Biochemist: The target is a polyketide cyclase from Micromonosporaceae, possibly one domain of it: MTTVDVTVLIDRPIEEVYGFVTDLRNEPKWWLGVSRAERLAGDGGVGTRYTLEAKLLGLSVPTDIEVTEADPPHRLTIVAGGKMPYVCRYAFQPGAKGTELSVTAEIESKFPWRYLGPVLTLVMRHHLRRLNRILAN

The starting binder is a nanobody, numbered sequentially along its chain: QVQLVESGGGLVQAGGSLRLSCVVSGSVSSTFDMGWYRQAPGKQRELVAAITSEGRTSYVDSVKGRFTISKDNAKKTVYLQMNSLKPEDTADYFCNLVYRSGRIERVWGQGTQVTVSS

Predicted structure:
């Protein structure tokens, strides 16, 4: 089990950041390697289900995702099953000039490398910085 | 290796109450997320209530105010208190373990039937 925990500042209001990030259909816009995202059921609240298709380390991985906690505009938890299960928790707080976004992901890895956590943390931070650039446009 | 066992279902009159229990057995860390799901005949399994490892609870709108999810970490047990039951609540109820330290699993119990008569 590998835990990734990253906090970034997004220069946009909390409702806008929450709405964009927690609508997983936007994932292809800011995650390099997510090629498809569909909402199968729900409206973004608890019980909402998505399917995502992503490449991870060269593998195309279809993943079913369910929202198990939603407290707009502050919190969302998603759970992914399948071959690479994970739990991802999003927390949003107002900051002085925008939104403080914290993402905590718990990821099963078959590869018990001591550097896996730091590498995944850098990957997460990279995508969150990309998100900030996208939303600033 | 991890097993979930539901209990507490049965037949109840509309307006009545039931308390479901889900016991987690096997090698599980002290930290896990749990949920109750239900499946009515001819329908897909749907989330009813969830509780995070930190104790935060969430409910679908159709049960909000009537159902309460809780857990006892020492007993490795999750409960669903179901009040003001309606015939529409008739379903098989399943508990689900979503997350644990060491390995992430989505583990299901065998289910317990709840039947609400009008």
């Amino acid at each position: 089990m590998t835990t990734v925990d990253v906090t970034v500042l997004i220069d946009r209001p909390i409702e806008e950041v929450y709405g964009f990030v927690t609508d997983l259909r936007n994932e292809p816009k800011w995650w390099l390697g997510v090629s498809r995202a569909e909402r199968l059921a729900g409206d973004g609240g608890v019980g909402t289900r998505y399917t995502l298709e992503a490449k991870l380390l060269g593998l195309s991985v279809p993943t079913d995702i369910e929202v198990t906690e939603a407290d707009p505009p502050h919190r969302l938890t998603i759970v992914a099953g399948g071959k690479m299960p994970y739990v991802c928790r999003y927390a949003f707080q107002p900051g002085a000039k925008g939104t403080e976004l914290s993402v905590t992901a718990e990821i099963e890895s078959k590869f018990p490398w001591r550097y896996l956590g730091p590498v995944l943390t850098l990957v997460m931070r990279h995508h969150l910085r990309r998100l900030n650039r996208i939303l600033a446009n | 290796q991890v097993q979930l066992v539901e209990s507490g279902g049965g037949l109840v009159q509309a307006g009545g109450s039931l308390r479901l229990s889900c016991v987690v057995s096997g090698s599980v860390s002290s930290t896990f997320d749990m949920g109750w799901y239900r499946q009515a005949p001819g329908k897909q399994r749907e989330l009813v209530a969830a509780i995070t490892s930190e104790g935060r609870t969430s409910y679908v709108d159709s049960v909000k105010g009537r159902f309460t999810i809780s857990k006892d970490n020492a007993k490795k047990t999750v409960y669903l208190q179901m009040n003001s039951l309606k015939p529409e609540d008739t379903a098989d109820y399943f508990c689900n373990l979503v997350y644990r330290s060491g390995r992430i699993e989505r583990v299901w119990g065998q289910g317990t039937q709840v039947t609400v008569s009008s």

Where does it sit?

Structural biologist: On a mostly strand surface, where the target's charged Glu66, Glu69, Arg75, Arg89 and Glu106 mix with Thr68, Val79 and Val87, bordered by loop residues such as Met1, Val46, Pro85 and Glu108. Every structure and binding effect here is computed, not measured.

Biochemist: Each trial modifies the working design, the best so far. Should tyrosine in place of Ser58 be avoided?

Structural biologist: Yes, predicted binding drops sharply. This CDR2 serine lies against the target's Val46, and with tyrosine the model finds no reliable placement for the binder. The ring is probably too large for the space.

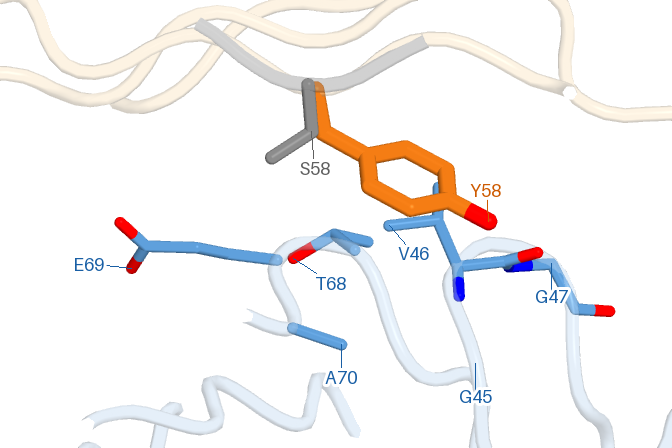
Tyrosine in place of Ser58, overlaid on the earlier pose near target Val46 and Thr68, with the old side chain gray, the new orange and target residues blue. Each close-up shows one of several predicted models, with close polar atoms joined by dashes; the text goes by what most predictions agree on, which may be fewer bonds.

Biochemist: Should I worry about aspartate in place of Tyr99?

Structural biologist: Yes, binding is predicted to worsen greatly. In CDR3, Tyr99 rests on the target's Val87 and Glu106 and hydrogen-bonds to that glutamate. The variant has no dependable pose, plausibly because aspartate gives up the ring's surface and brings negative charge toward Glu106.

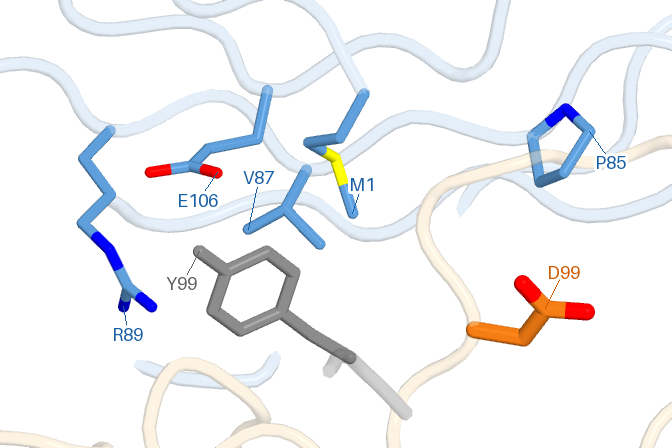
Aspartate in place of Tyr99, overlaid on the earlier pose near target Val87 and Glu106.

Biochemist: Does leucine in place of Ile104 tighten or loosen the complex?

Structural biologist: Neither; the modelled complex is about as tight. This CDR3 isoleucine touches the target's Met1, Pro85, Tyr86 and Glu106. Leucine keeps only Pro85 and Tyr86, which suggests that hydrophobic cover of those two suffices. Isoleucine stays.

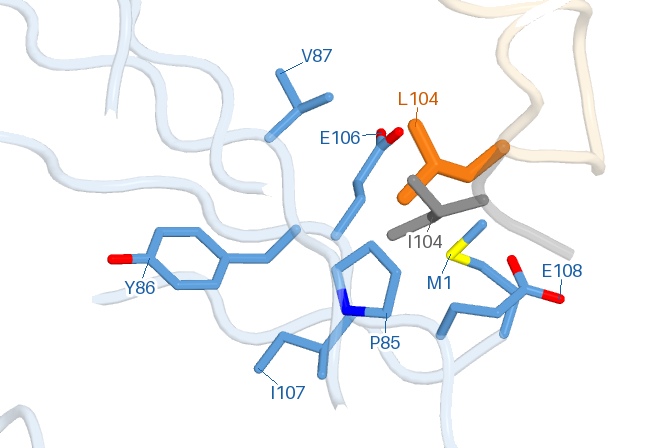
Leucine in place of Ile104, beside target Met1, Pro85, Tyr86 and Glu106.

Biochemist: Briefly: glycine in place of Arg56, and binding?

Structural biologist: Severely impaired, in the prediction. This CDR2 arginine forms a salt bridge with the target's Glu69 and leans on Arg75, despite the like charges of Arg75 and Arg89. Glycine leaves the docking uncertain, so the bridge and packing seem to outweigh that repulsion.

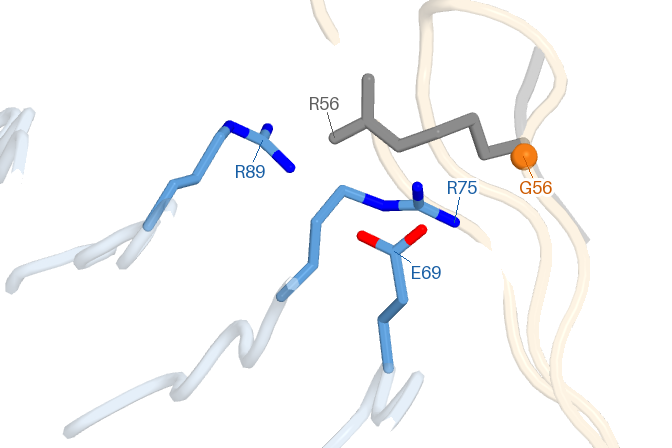
Glycine in place of Arg56, with target Glu69, Arg75 and Arg89.

Biochemist: Does tyrosine in place of Arg103 weaken or strengthen the grip?

Structural biologist: It weakens the predicted grip. Arg103, in CDR3, pairs with the target's Glu108, and the variant cannot be placed with confidence. A neutral ring presumably cannot replace that charge pairing.

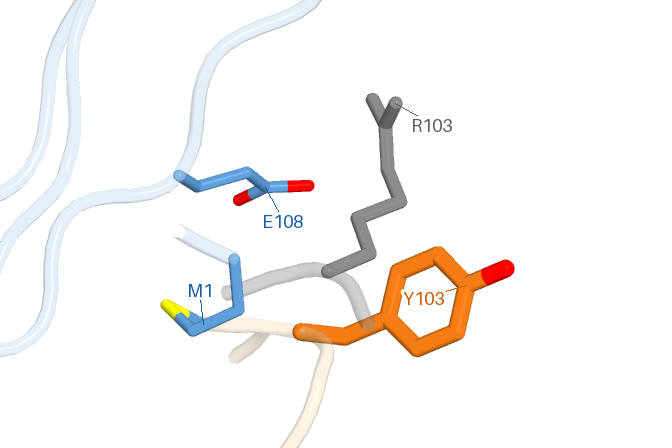
Tyrosine in place of Arg103, near target Met1 and Glu108.

Biochemist: Do isoleucine in place of Val98 and aspartate in place of Tyr99, together, help or hurt?

Structural biologist: They hurt predicted binding badly. Val98, in CDR3, sits on the target's Val79, next to Tyr99's contacts with Val87 and Glu106, and no convincing pose survives the pair. Aspartate alone is already very damaging, so isoleucine's effect is unknown.

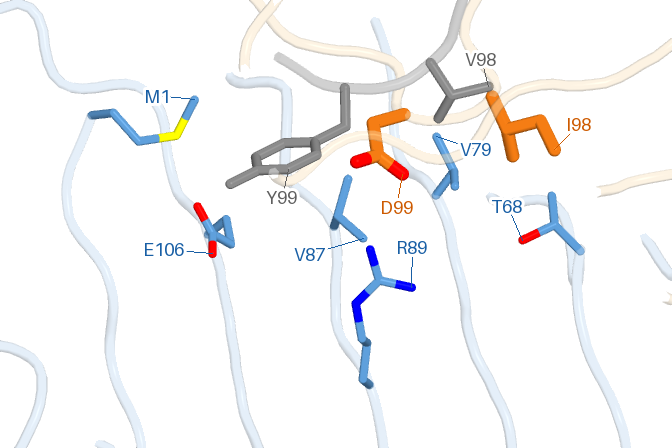
Isoleucine in place of Val98 and aspartate in place of Tyr99, overlaid on the earlier pose near target Val79, Val87 and Glu106.

Biochemist: Should tyrosine in place of Ser53 be avoided?

Structural biologist: No, it boosts predicted binding. The CDR2 serine only grazes the target's Arg89, whereas tyrosine lies against it. Aromatic rings suit arginine's flat, charged end, which may explain the gain. Tyr53 joins the working design.

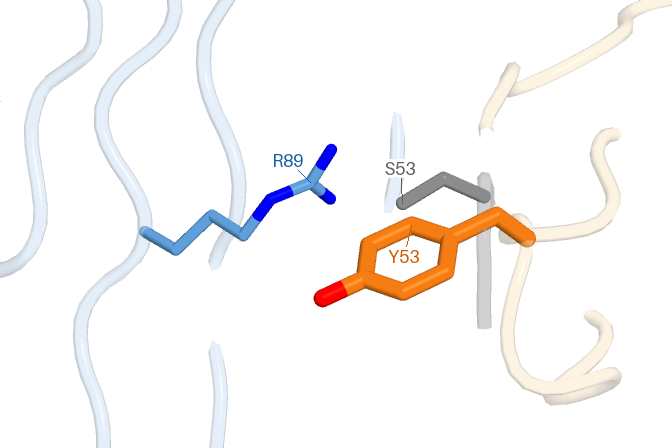
Tyrosine in place of Ser53, beside target Arg89.

Biochemist: Is aspartate in place of Glu54 cause for concern?

Structural biologist: No, it seems to leave predicted binding alone. Neither residue at this CDR2 position makes lasting contact with the target, and the charge is conserved. The working design keeps glutamate.

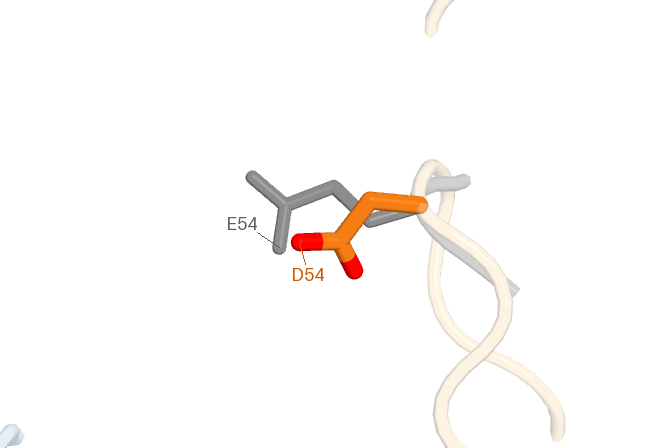
Aspartate in place of Glu54, with no target residue close enough to draw.

Biochemist: In the model, does glutamine in place of Asp33 tighten or loosen the complex?

Structural biologist: Neither, to any clear degree. This CDR1 position trades a salt bridge with the target's Arg89 for packing and a hydrogen bond with Thr68. The binder's Tyr53 also leaves Arg89, while its Phe32 reaches Val87 and Glu106 and its Arg100 reaches Met1. Gains and losses apparently balance, and Asp33 stays.

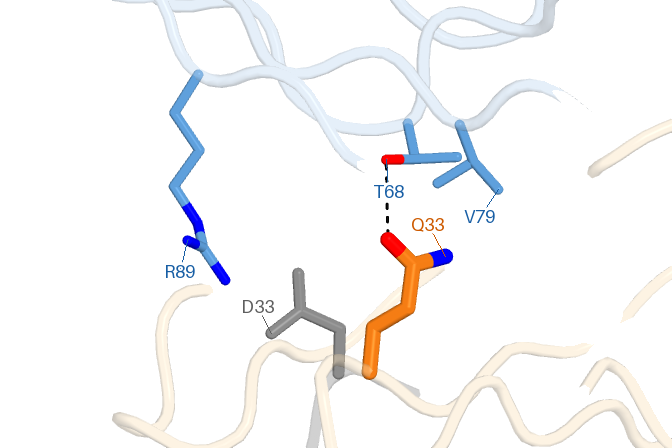
Glutamine in place of Asp33, with target Thr68, Val79 and Arg89.

Biochemist: Isoleucine in place of Arg100: what effect?

Structural biologist: It improves predicted binding and is carried forward. Neither side chain at this CDR3 position touches the target consistently, so the contacts don't explain why.

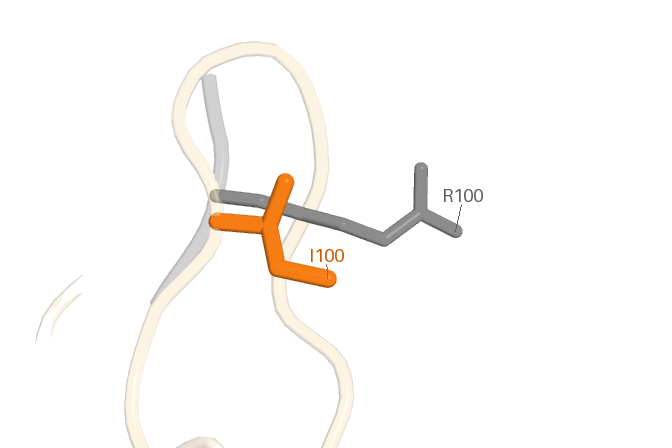
Isoleucine in place of Arg100, with no target residue in drawing range.

Biochemist: Is the grip weaker or stronger with isoleucine in place of Val28?

Structural biologist: Weaker, by the prediction, so valine stays. This CDR1 position has no persistent target contact either way, and the cost of the extra carbon is unexplained.

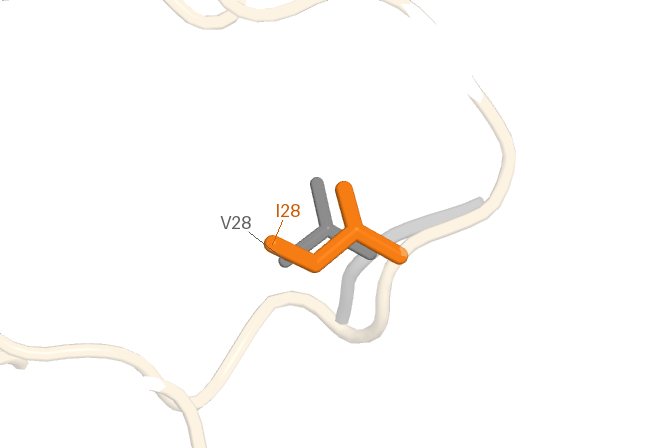
Isoleucine in place of Val28, with no target residue near enough to show.

Biochemist: Does tyrosine in place of Glu105 help or hurt?

Structural biologist: It helps predicted binding, and the working design takes it. Neither residue holds on to the target, but the binder's Ile100 now settles against the target's Met1. The benefit may be indirect, through the shape of CDR3 or the removal of a negative charge.

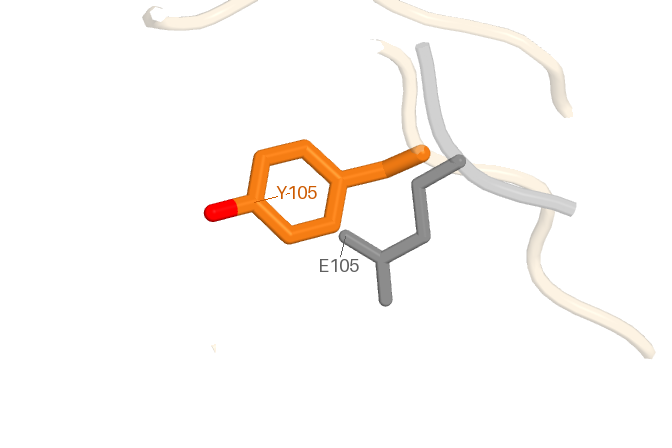
Tyrosine in place of Glu105, with no target residue close enough to draw.

Biochemist: Should I steer clear of leucine in place of Ala50?

Structural biologist: Yes, predicted binding falls steeply. This CDR2 alanine just brushes the target's Val46 and Thr68. Leucine presses on Thr68, and new contacts appear from binder Leu47 to Glu66, Ser58 to the Thr68 backbone and Tyr99 to Val87. But binder Asp33 loses its bridge to Arg89, Thr52 leaves Glu69, and Arg56 comes off Arg75. The bulk seems to lever the binder into a poorer fit.

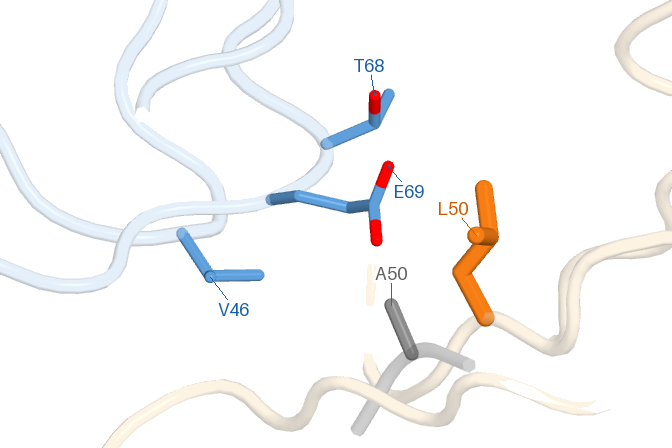
Leucine in place of Ala50, with target Val46, Thr68 and Glu69.

Biochemist: Should phenylalanine in place of Thr52 worry me?

Structural biologist: Yes, binding is expected to be far worse. Thr52, in CDR2, fits against the target's Glu69, and phenylalanine yields no trustworthy pose. A large nonpolar ring probably crowds that carboxylate.

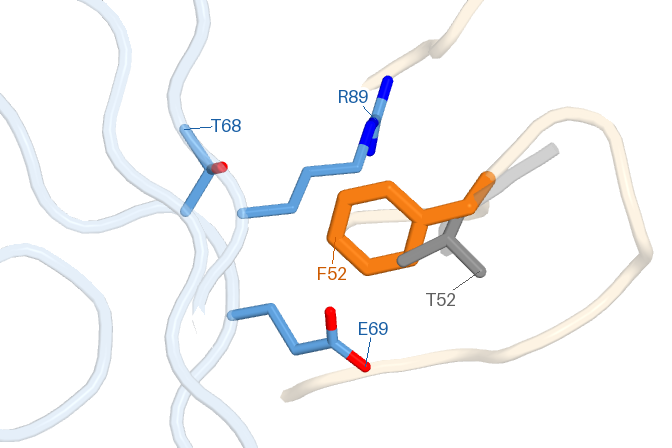
Phenylalanine in place of Thr52, near target Thr68, Glu69 and Arg89.

Biochemist: On the present working design, does tyrosine in place of Arg103 tighten or loosen the complex?

Structural biologist: It loosens the modelled complex greatly. Arginine here both packs against the target's Glu108 and forms the salt bridge, and tyrosine again leaves the placement unresolved. Two backgrounds now suggest that this charge pair matters.

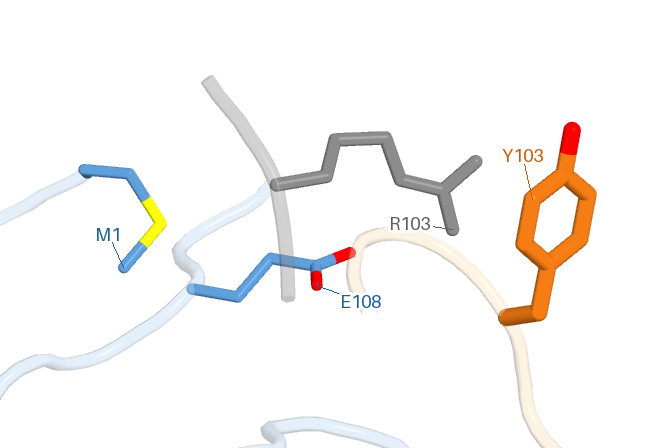
Tyrosine in place of Arg103, overlaid on the earlier pose near target Met1 and Glu108.

Biochemist: In short, what about phenylalanine in place of Tyr53 with leucine in place of Arg56?

Structural biologist: Predicted binding is heavily impaired. Before, Tyr53 lies on the target's Arg89 while Arg56 bridges to Glu69 and touches Arg75; afterward, no pose is credible. Losing the bridge is the likelier cause, given the glycine result, but this trial cannot separate the mutations.

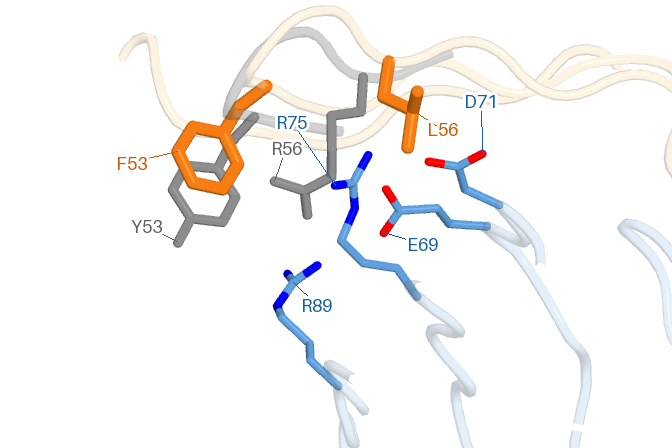
Phenylalanine in place of Tyr53 and leucine in place of Arg56, near target Glu69, Arg75 and Arg89.

Biochemist: Do alanine in place of Met34 and aspartate in place of Glu54 weaken or strengthen the grip?

Structural biologist: Together they strengthen the predicted grip, and both are kept. Neither position, in CDR1 and CDR2 respectively, steadily contacts the target, and the binder's Val60 even loses touch with the target's Val46, so contacts offer no explanation. Asp54 alone is neutral in an earlier background, which hints at Ala34, but alanine is never tried alone.

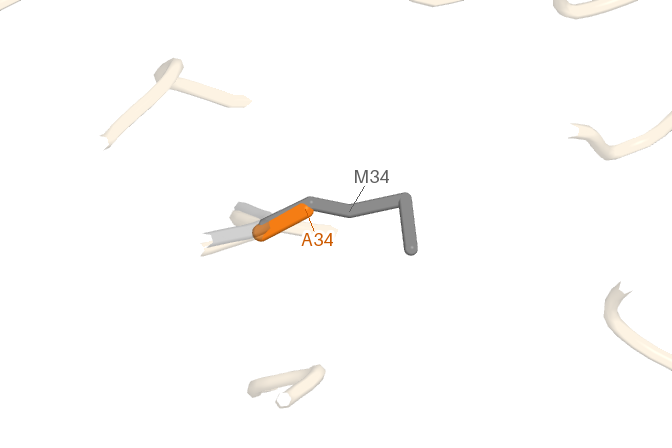
Alanine in place of Met34, with no target residue in drawing range.

Biochemist: Which design comes out best?

Structural biologist: That one, with Ala34, Tyr53, Asp54, Ile100 and Tyr105. It is predicted to bind far better than the start, through a confidently modelled interface: QVQLVESGGGLVQAGGSLRLSCVVSGSVSSTFDAGWYRQAPGKQRELVAAITYDGRTSYVDSVKGRFTISKDNAKKTVYLQMNSLKPEDTADYFCNLVYISGRIYRVWGQGTQVTVSS

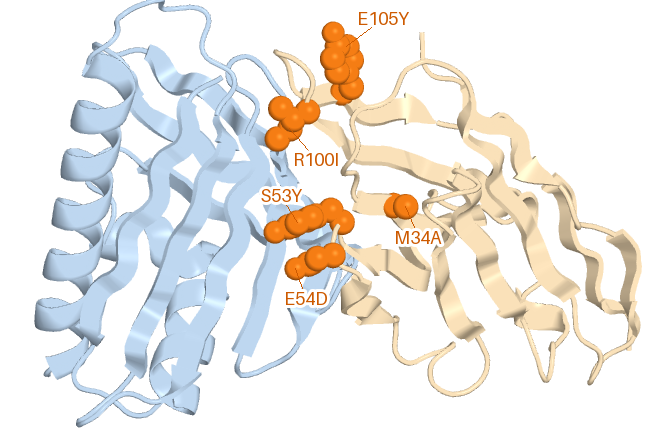
The final complex, target pale blue and binder pale orange, with side chains that differ from the start as orange spheres.

Biochemist: So what does this target want from a binder?

Structural biologist: The predictions favor arginines facing its glutamates: Arg56 at Glu69 and Arg103 at Glu108. Binder Arg106 and Tyr37 meet Glu66, though neither is varied. The target's Arg89 suits a ring at binder position 53 and pairs with Asp33, where glutamine does about as well.

They also favor hydrophobic cover: isoleucine or leucine at 104 over the target's Pro85 and Tyr86, with Ile100 by Met1 and the untested Leu47 on Val46. Tyr105 and the Ala34 and Asp54 pair are favored without touching the target directly.

They disfavor bulk at binder positions 50, 52 and 58, where small residues lie close to the target's Thr68, Glu69 and Val46. They also argue against isoleucine at 28, aspartate at 99, and giving up the arginine at 56 or 103.